The binder covers a patch on 7-methyl-GTP pyrophosphatase from Bdellovibrionales where a helix lies beside a β-strand. The helix offers charged, polar and hydrophobic side chains, while the strand also offers backbone for hydrogen bonding.

The target, possibly a single domain of the enzyme: MRKQLILASTSKYRQELLHRLNVPFTAMAPLFDEEKHKDPSLAPRALAEKLAFLKAQSLKGEGKVVIGGDQLVSFEGRIIGKSHTTERAVEQLMAMQGKIHELVTAICVFDGDQAIPYTDITRMHMKKMTIEQAQRYVELDQATDCAGSYKIEKHGISLFDKIESEDFTAIQGLPLIALRKILENHLP

The starting minibinder, 64 residues long: MVIEIVLPRSSFDDEKEDDYSVYLVAYRRARAEARRRGAAGARFLSFYFEWDYDNVTFRFFLEQ

Structure prediction before any mutation:
Amino acid sequence: MRKQLILASTSKYRQELLHRLNVPFTAMAPLFDEEKHKDPSLAPRALAEKLAFLKAQSLKGEGKVVIGGDQLVSFEGRIIGKSHTTERAVEQLMAMQGKIHELVTAICVFDGDQAIPYTDITRMHMKKMTIEQAQRYVELDQATDCAGSYKIEKHGISLFDKIESEDFTAIQGLPLIALRKILENHLP
Amino acid sequence: MVIEIVLPRSSFDDEKEDDYSVYLVAYRRARAEARRRGAAGARFLSFYFEWDYDNVTFRFFLEQ
């Protein structure tokens, strides 16, 4: 029985990542109102796991394998959102400088009615920096449209002393090592 | 190992609770059951769930 692989995401970045596994898939928007399910009282990990699960569930069905995902920045137990302005981006970096924040990357795969959840936690050790250094970085990468106020794929790597990760693709938005293992068991 | 958790439908408000919040209740009970069976360190791999008229039933599959 051949199963259809569906990525429950419109993110171009997640689509590009999944292509690295060399498996055919269809990308589809999740069929639910994500904004109604963002509960600010949830811990970051719980919210990421909830959203990943609900996205995949919204498209599940017989003969389908559906991948849902969500990624959040967690700092001192709080969700860090987009800064939207240069001033707030600098403030975000200055709050995190010299400290550790986490990237929480959750997936859930539905194979028919069977759910397979997985969560990656990556620890990001930000270097100490002055406000002037933070200002120059934000100007360089225009890092106001991303949570945490840095773009690791651009110049954001320069902000870190250490990154503790089992799977660097999780940083990019999908934990491909874990996903490959799951798909090997669920796609013949 | 397979752990089955059955929860009454009446325990949930369909208008305020999604399937993930129901899953969390079931998961906590499944972890407690794993501890009772001496499998406290067992890794949870996957699950099914199904609503019927009276209940929701979760079936958890563990590595050990």

Binder residues Asp18, Asp19 and Tyr20, where a loop enters the first helix, face the target helix from Glu49 to Gln57. Ser46 through Phe49, on the binder's second strand, meet target Gln114 through Pro117, along with Phe53 and Phe110. All structures and binding effects described here are computed predictions, and none is a laboratory measurement. Each mutant makes one or two swaps in the working design, the best binder up to that point, and is compared with it.

## Mutant 1: S46Y and F47W

Together, S46Y and F47W are predicted to destabilize the complex severely. Ser46 hydrogen-bonds to target Gln114, and Phe47 rests against target Phe53, Ala115 and Pro117. The mutant cannot be placed reliably, so its contacts are unknown. The larger side chains may crowd the strand, but either swap could be responsible.

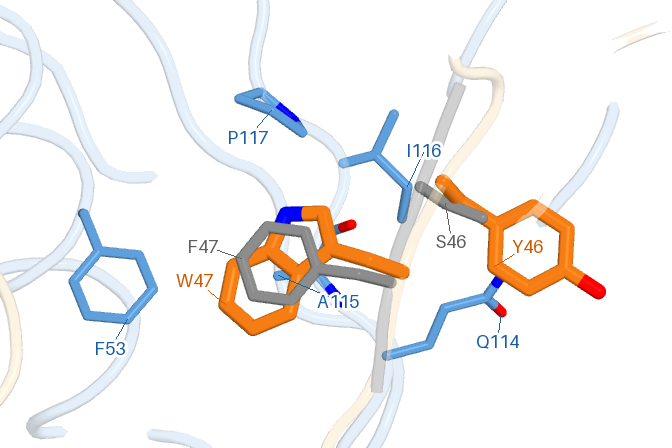
S46Y and F47W laid onto the earlier pose, with old side chains in gray, new ones in orange, and target Phe53 and Gln114 through Pro117 in blue. In every panel, a dashed line is a polar contact in that particular model; the description keeps to bonds found in a majority of the models.

## Mutant 2: D18F

With D18F, predicted binding is far weaker. Asp18 forms a salt bridge with target Lys50 and leans on target Leu54. No dependable binding mode emerges with phenylalanine, suggesting that added hydrophobic surface cannot replace the charge pair.

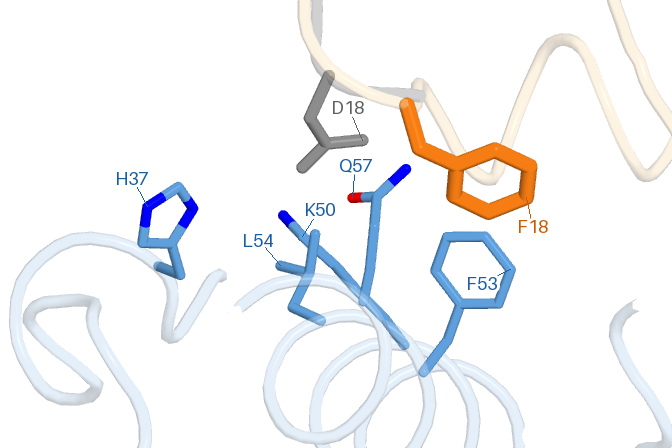
D18F near target His37, Lys50 and Leu54.

## Mutant 3: Y20F and S46A

The pair Y20F and S46A ranks about level with the working design and is not kept. Phe20 retains the packing against target Glu49, Lys50 and Phe53 but loses the hydrogen bond to Glu49. Ala46 still touches target Gln114, without serine's hydrogen bond or its contact with target Ile116. Both swaps could be neutral, or they could cancel.

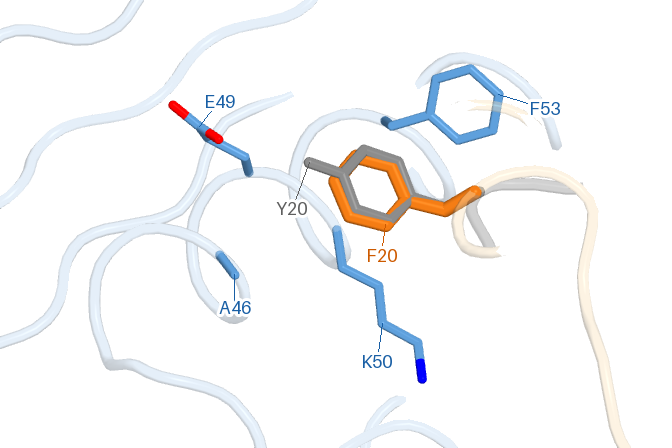
Y20F beside target Ala46, Glu49, Lys50 and Phe53.

## Mutant 4: Y20F

On its own, Y20F ranks better and enters the working design. Again the ring keeps its packing and gives up the hydrogen bond to target Glu49. A hydroxyl must shed water to enter an interface, and this bond may not repay that cost. The comparison with mutant 3 also implies that S46A cancels the gain, so Ser46 appears useful.

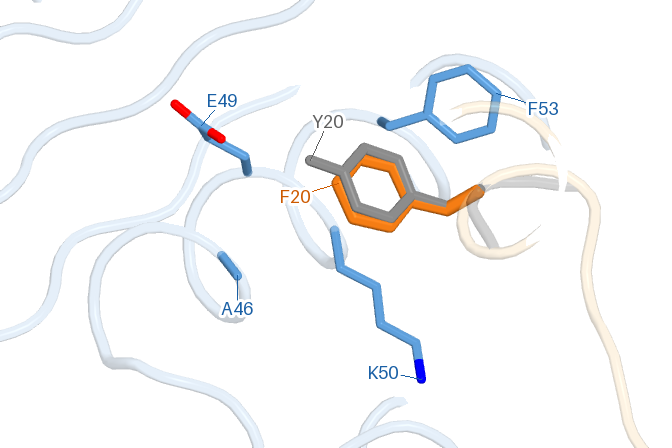
Y20F against target Glu49, Lys50 and Phe53.

## Mutant 5: D14L and F47Y

Combining D14L with F47Y is predicted to stabilize the complex, and both swaps carry forward. Loop position 14 has no lasting target contact before or after. Tyr47, like phenylalanine, lies against target Phe53, Ala115 and Pro117 and makes a backbone hydrogen bond with Ala115. These unchanged contacts do not explain the gain or show which swap supplies it.

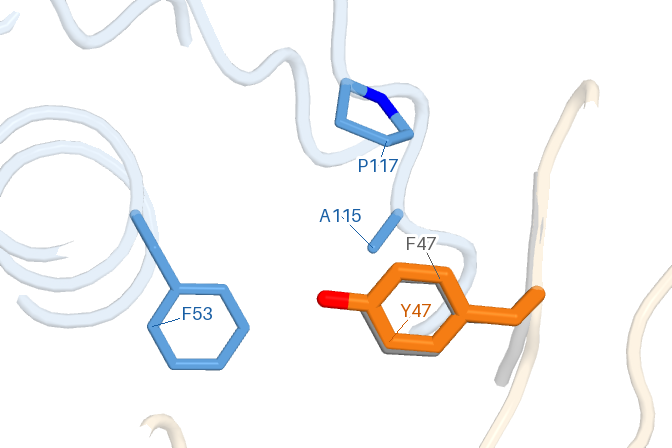
F47Y among target Phe53, Ala115 and Pro117.

## Mutant 6: F49Y

The swap F49Y ranks far worse. Binder Phe49 sits against target Phe53, whereas the tyrosine mutant has no trustworthy placement. The only addition is a hydroxyl, which may lack room or a polar partner in this aromatic corner.

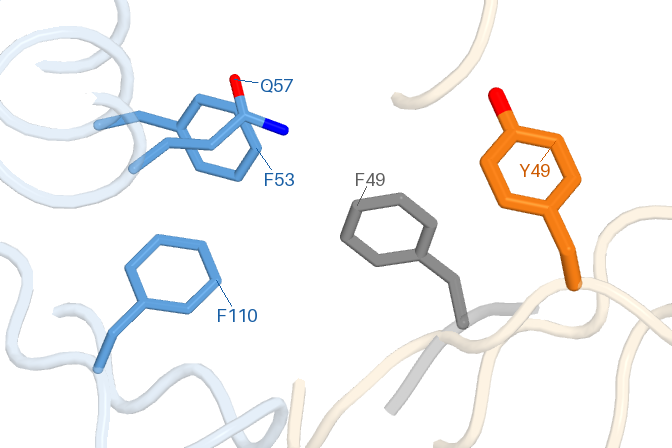
F49Y laid onto the earlier pose, with target Phe53, Gln57 and Phe110.

## Mutant 7: D18L and Y48E

Predicted binding is much weaker with D18L and Y48E. In the working design, Asp18 pairs with target Lys50 and hydrogen-bonds to target His37, while Tyr48 covers target Asp113 and Gln114. The mutant's position is uncertain. Losing the salt bridge and bringing a negative charge near Asp113 are both plausible causes.

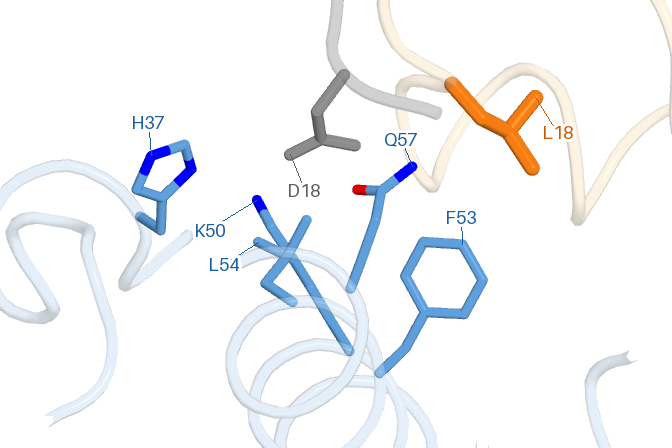
D18L laid onto the earlier pose, near target His37, Lys50 and Leu54.

## Mutant 8: L45W and Y47M

L45W with Y47M is predicted to destabilize the complex greatly. Leu45 only grazes target Ile116 and Pro117, whereas Tyr47 reaches both the target helix and the strand. With no reliable structure for the mutant complex, added bulk at one position cannot be separated from a lost ring at the other.

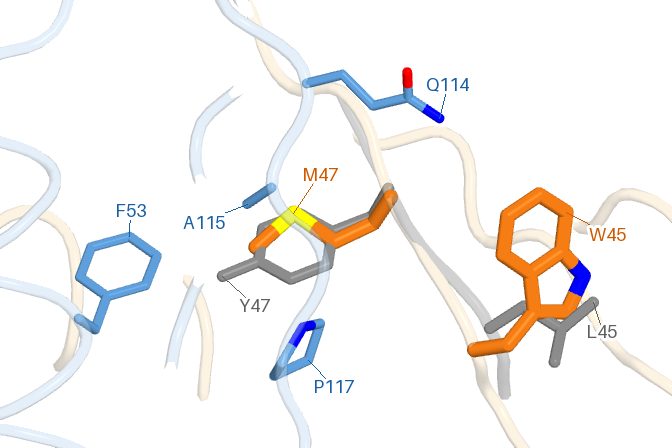
L45W and Y47M with target Phe53, Gln114, Ala115 and Pro117.

## Mutant 9: Y47M

Y47M alone ranks far worse, so this swap could account for the previous result. Met47 keeps the backbone bond to target Ala115 and still touches target Phe53, but it loses Pro117, which binder Phe44 now meets instead. Aromatic faces stack well against proline, and a flexible methionine probably fills this space less well.

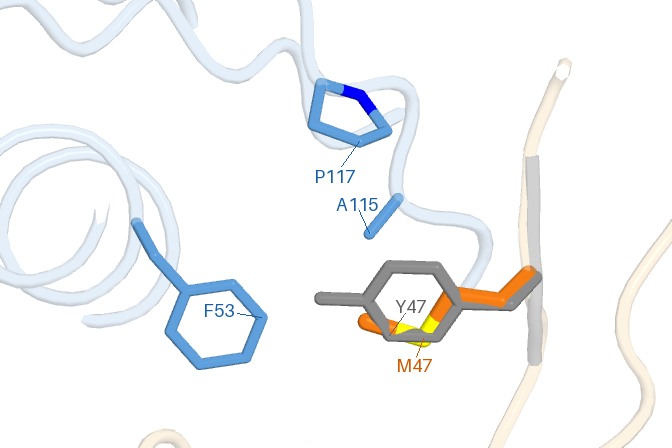
Y47M beside target Phe53, Ala115 and Pro117.

## Mutant 10: F20Y

Restoring tyrosine with F20Y makes predicted binding far weaker. The hydrogen bond to target Glu49 returns, and binder Phe49 gains a contact with target Phe110. The direction agrees with mutant 4, although the contacts do not explain the size of the drop. An extra hydrogen bond need not improve a design.

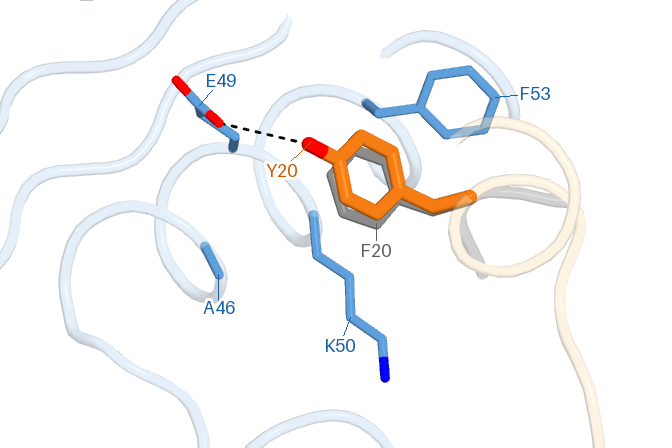
F20Y next to target Ala46, Glu49, Lys50 and Phe53.

## Mutant 11: L45V

L45V leaves the ranking essentially unchanged, and leucine stays. Either side chain merely brushes target Ile116 and Pro117, so there is probably little to lose by shortening it.

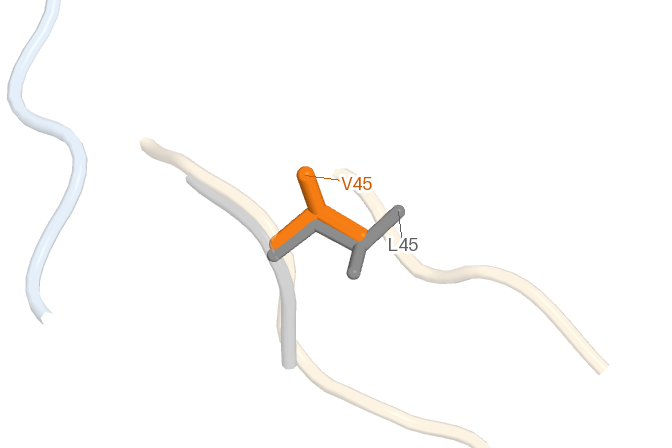
L45V, with no target residue close enough to be drawn.

## Mutant 12: S21D

Predicted binding is stronger with S21D, which joins the working design. Ser21, in the binder's first helix, has no consistent partner on the target, but Asp21 forms a salt bridge with target Lys50. That lysine already pairs with binder Asp18, and a second carboxylate near its positive charge likely explains the gain.

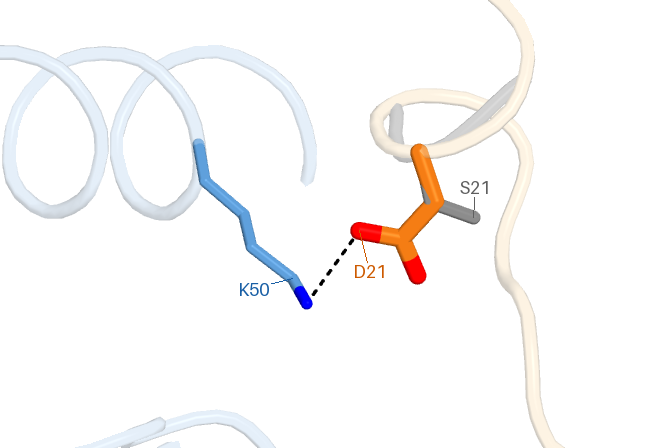
S21D and target Lys50.

## Mutant 13: F44L and Y53E

The mutant carrying F44L and Y53E ranks better and becomes the working design. Leu44 settles against target Pro117, whereas Phe44 has no persistent target contact. Binder position 53, in a loop, makes no steady contact as either residue. The new hydrophobic packing is a reasonable explanation, but neither swap is tested alone.

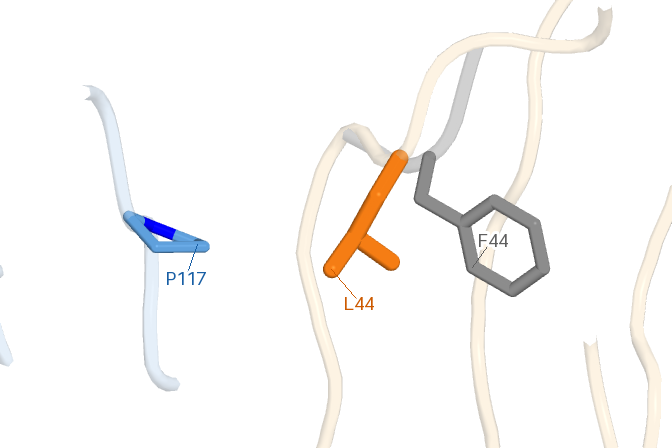
F44L and target Pro117.

## Mutant 14: F20L and D21V

Introducing F20L and D21V is predicted to destabilize the complex sharply. The swaps remove the ring that spans target Glu49, Lys50 and Phe53, along with a salt bridge to Lys50. No credible arrangement is found for the mutant, and either loss could contribute.

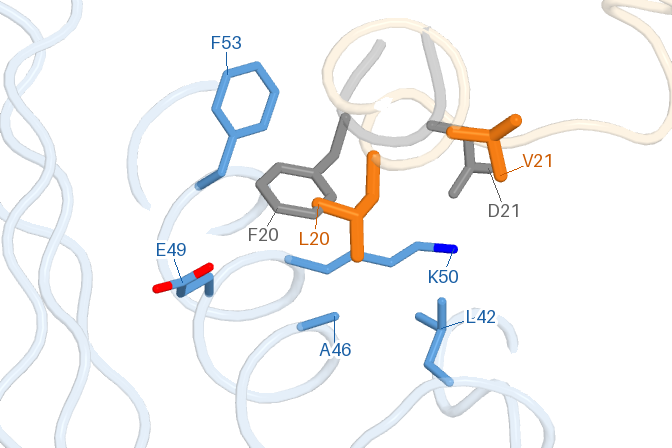
F20L and D21V laid onto the earlier pose, with target Glu49, Lys50 and Phe53.

## Mutant 15: D18G and Y47Q

D18G plus Y47Q ranks far worse. Glycine cannot pair with target Lys50 and may loosen the loop, while glutamine offers a polar amide where tyrosine presents a ring to target Phe53 and Pro117. The mutant cannot be positioned with confidence, but both explanations fit the single swaps in mutants 2 and 9.

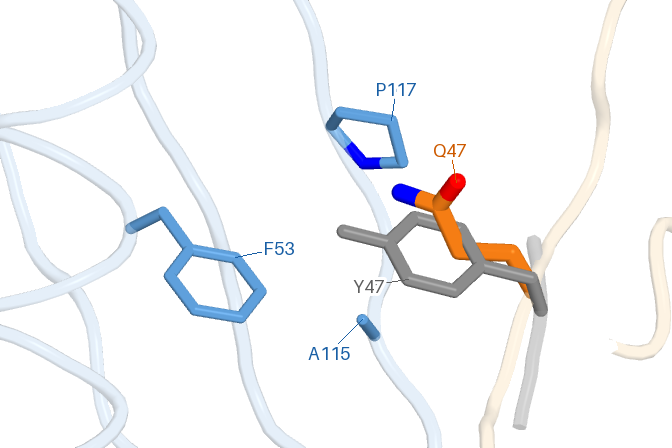
Y47Q laid onto the earlier pose, among target Phe53, Ala115 and Pro117.

## Mutant 16: D19N and D21I

With D19N and D21I, predicted binding is much weaker. Asn19 keeps the contact with target Phe53 and the hydrogen bond to target Gln57, but no longer packs against that glutamine. Ile21 loses the salt bridge to target Lys50 and finds no other partner. The binder also sheds two negative charges, and the share of each swap is unknown.

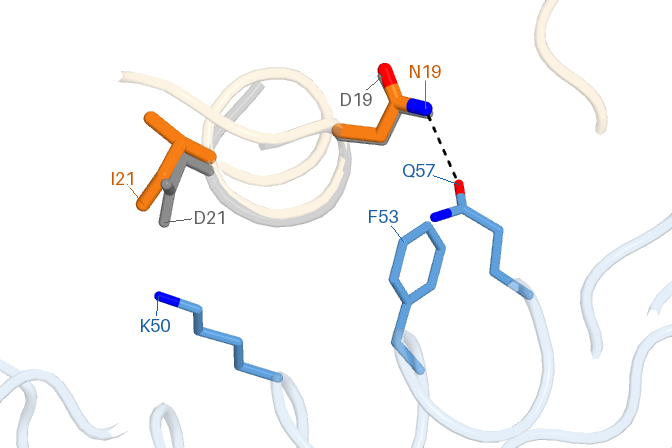
D19N and D21I near target Lys50, Phe53 and Gln57.

## Mutant 17: D21W

D21W ranks worse. The salt bridge to target Lys50 disappears, and tryptophan, for all its size, makes no lasting contact. This supports charge as the useful property at position 21. The drop is smaller than in mutants 14 and 16, hinting that F20L and D19N have costs of their own, although the residue at 21 differs in each.

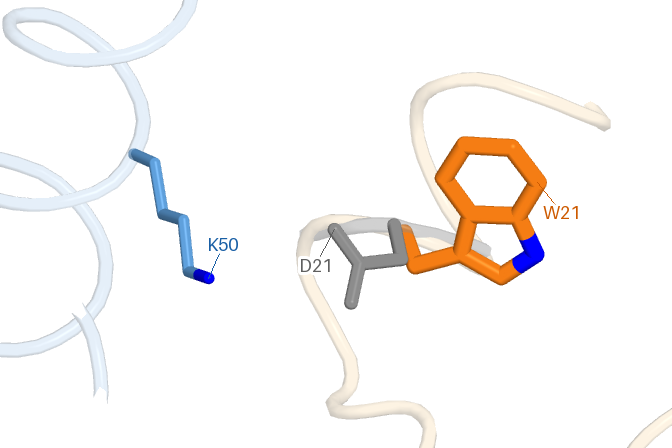
D21W beside target Lys50.

## Mutant 18: F20R and Y47I

The combination of F20R and Y47I is predicted to destabilize the complex heavily. Both swaps remove rings that touch target Phe53, and the mutant has no well-defined binding mode. Arginine may be repelled by target Lys50, and branched isoleucine may fit poorly against target Pro117, but the effects cannot be separated.

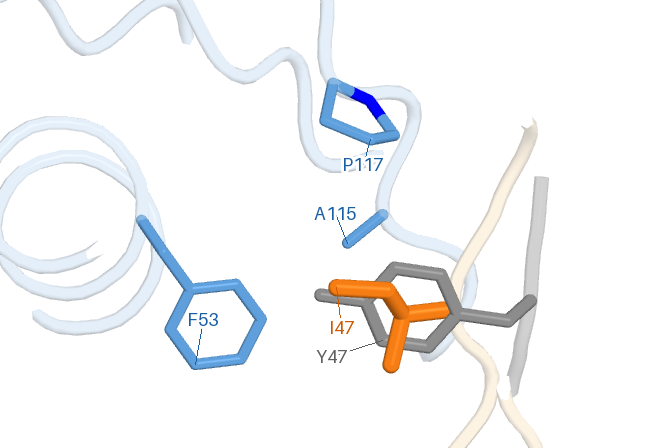
Y47I with target Phe53, Ala115 and Pro117.

## What the target wants

The best design of the series carries D14L, Y20F, S21D, F44L, F47Y and Y53E. It ranks far better than the start, and its interface is predicted with confidence.

Its sequence: MVIEIVLPRSSFDLEKEDDFDVYLVAYRRARAEARRRGAAGARLLSYYFEWDEDNVTFRFFLEQ

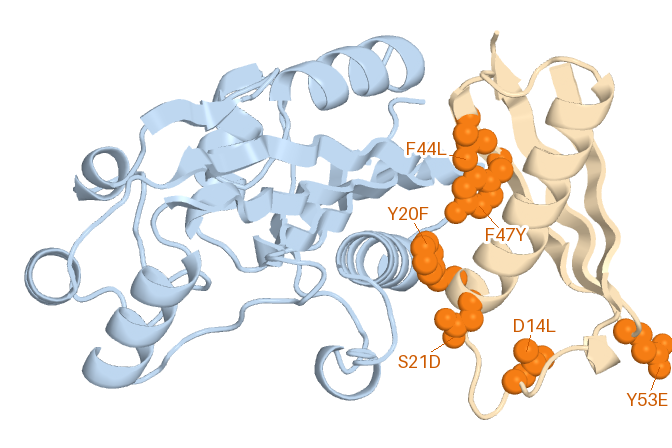
The whole final complex, with the target in pale blue, the binder in pale orange, and side chains that differ from the start as orange spheres.

Along the target helix, the predictions favor negative charge around Lys50, supplied by binder Asp18 and Asp21. Binder Asp19 hydrogen-bonds to target Gln57 and seems worth keeping, though it is never changed alone. Around target Phe53 they favor aromatic rings: phenylalanine at binder positions 20 and 49, and tyrosine or phenylalanine at 47, whose ring also reaches target Pro117.

Along the target strand, the favored design pairs the backbone of position 47 with target Ala115, while binder Ser46 and Tyr48 hydrogen-bond to target Gln114. Binder Leu44 may add useful packing at the edge, and position 45 accepts leucine or valine. The separate contributions of binder Leu14 and Glu53 remain unresolved.

The predictions disfavor trading the aspartates at 18 and 21 for hydrophobic residues, adding a hydroxyl to the ring at 20 or 49, and giving up the ring at 47. Enlarging positions 46 and 47 together also fares poorly, so a ring probably has to fit its space as well as match its chemistry.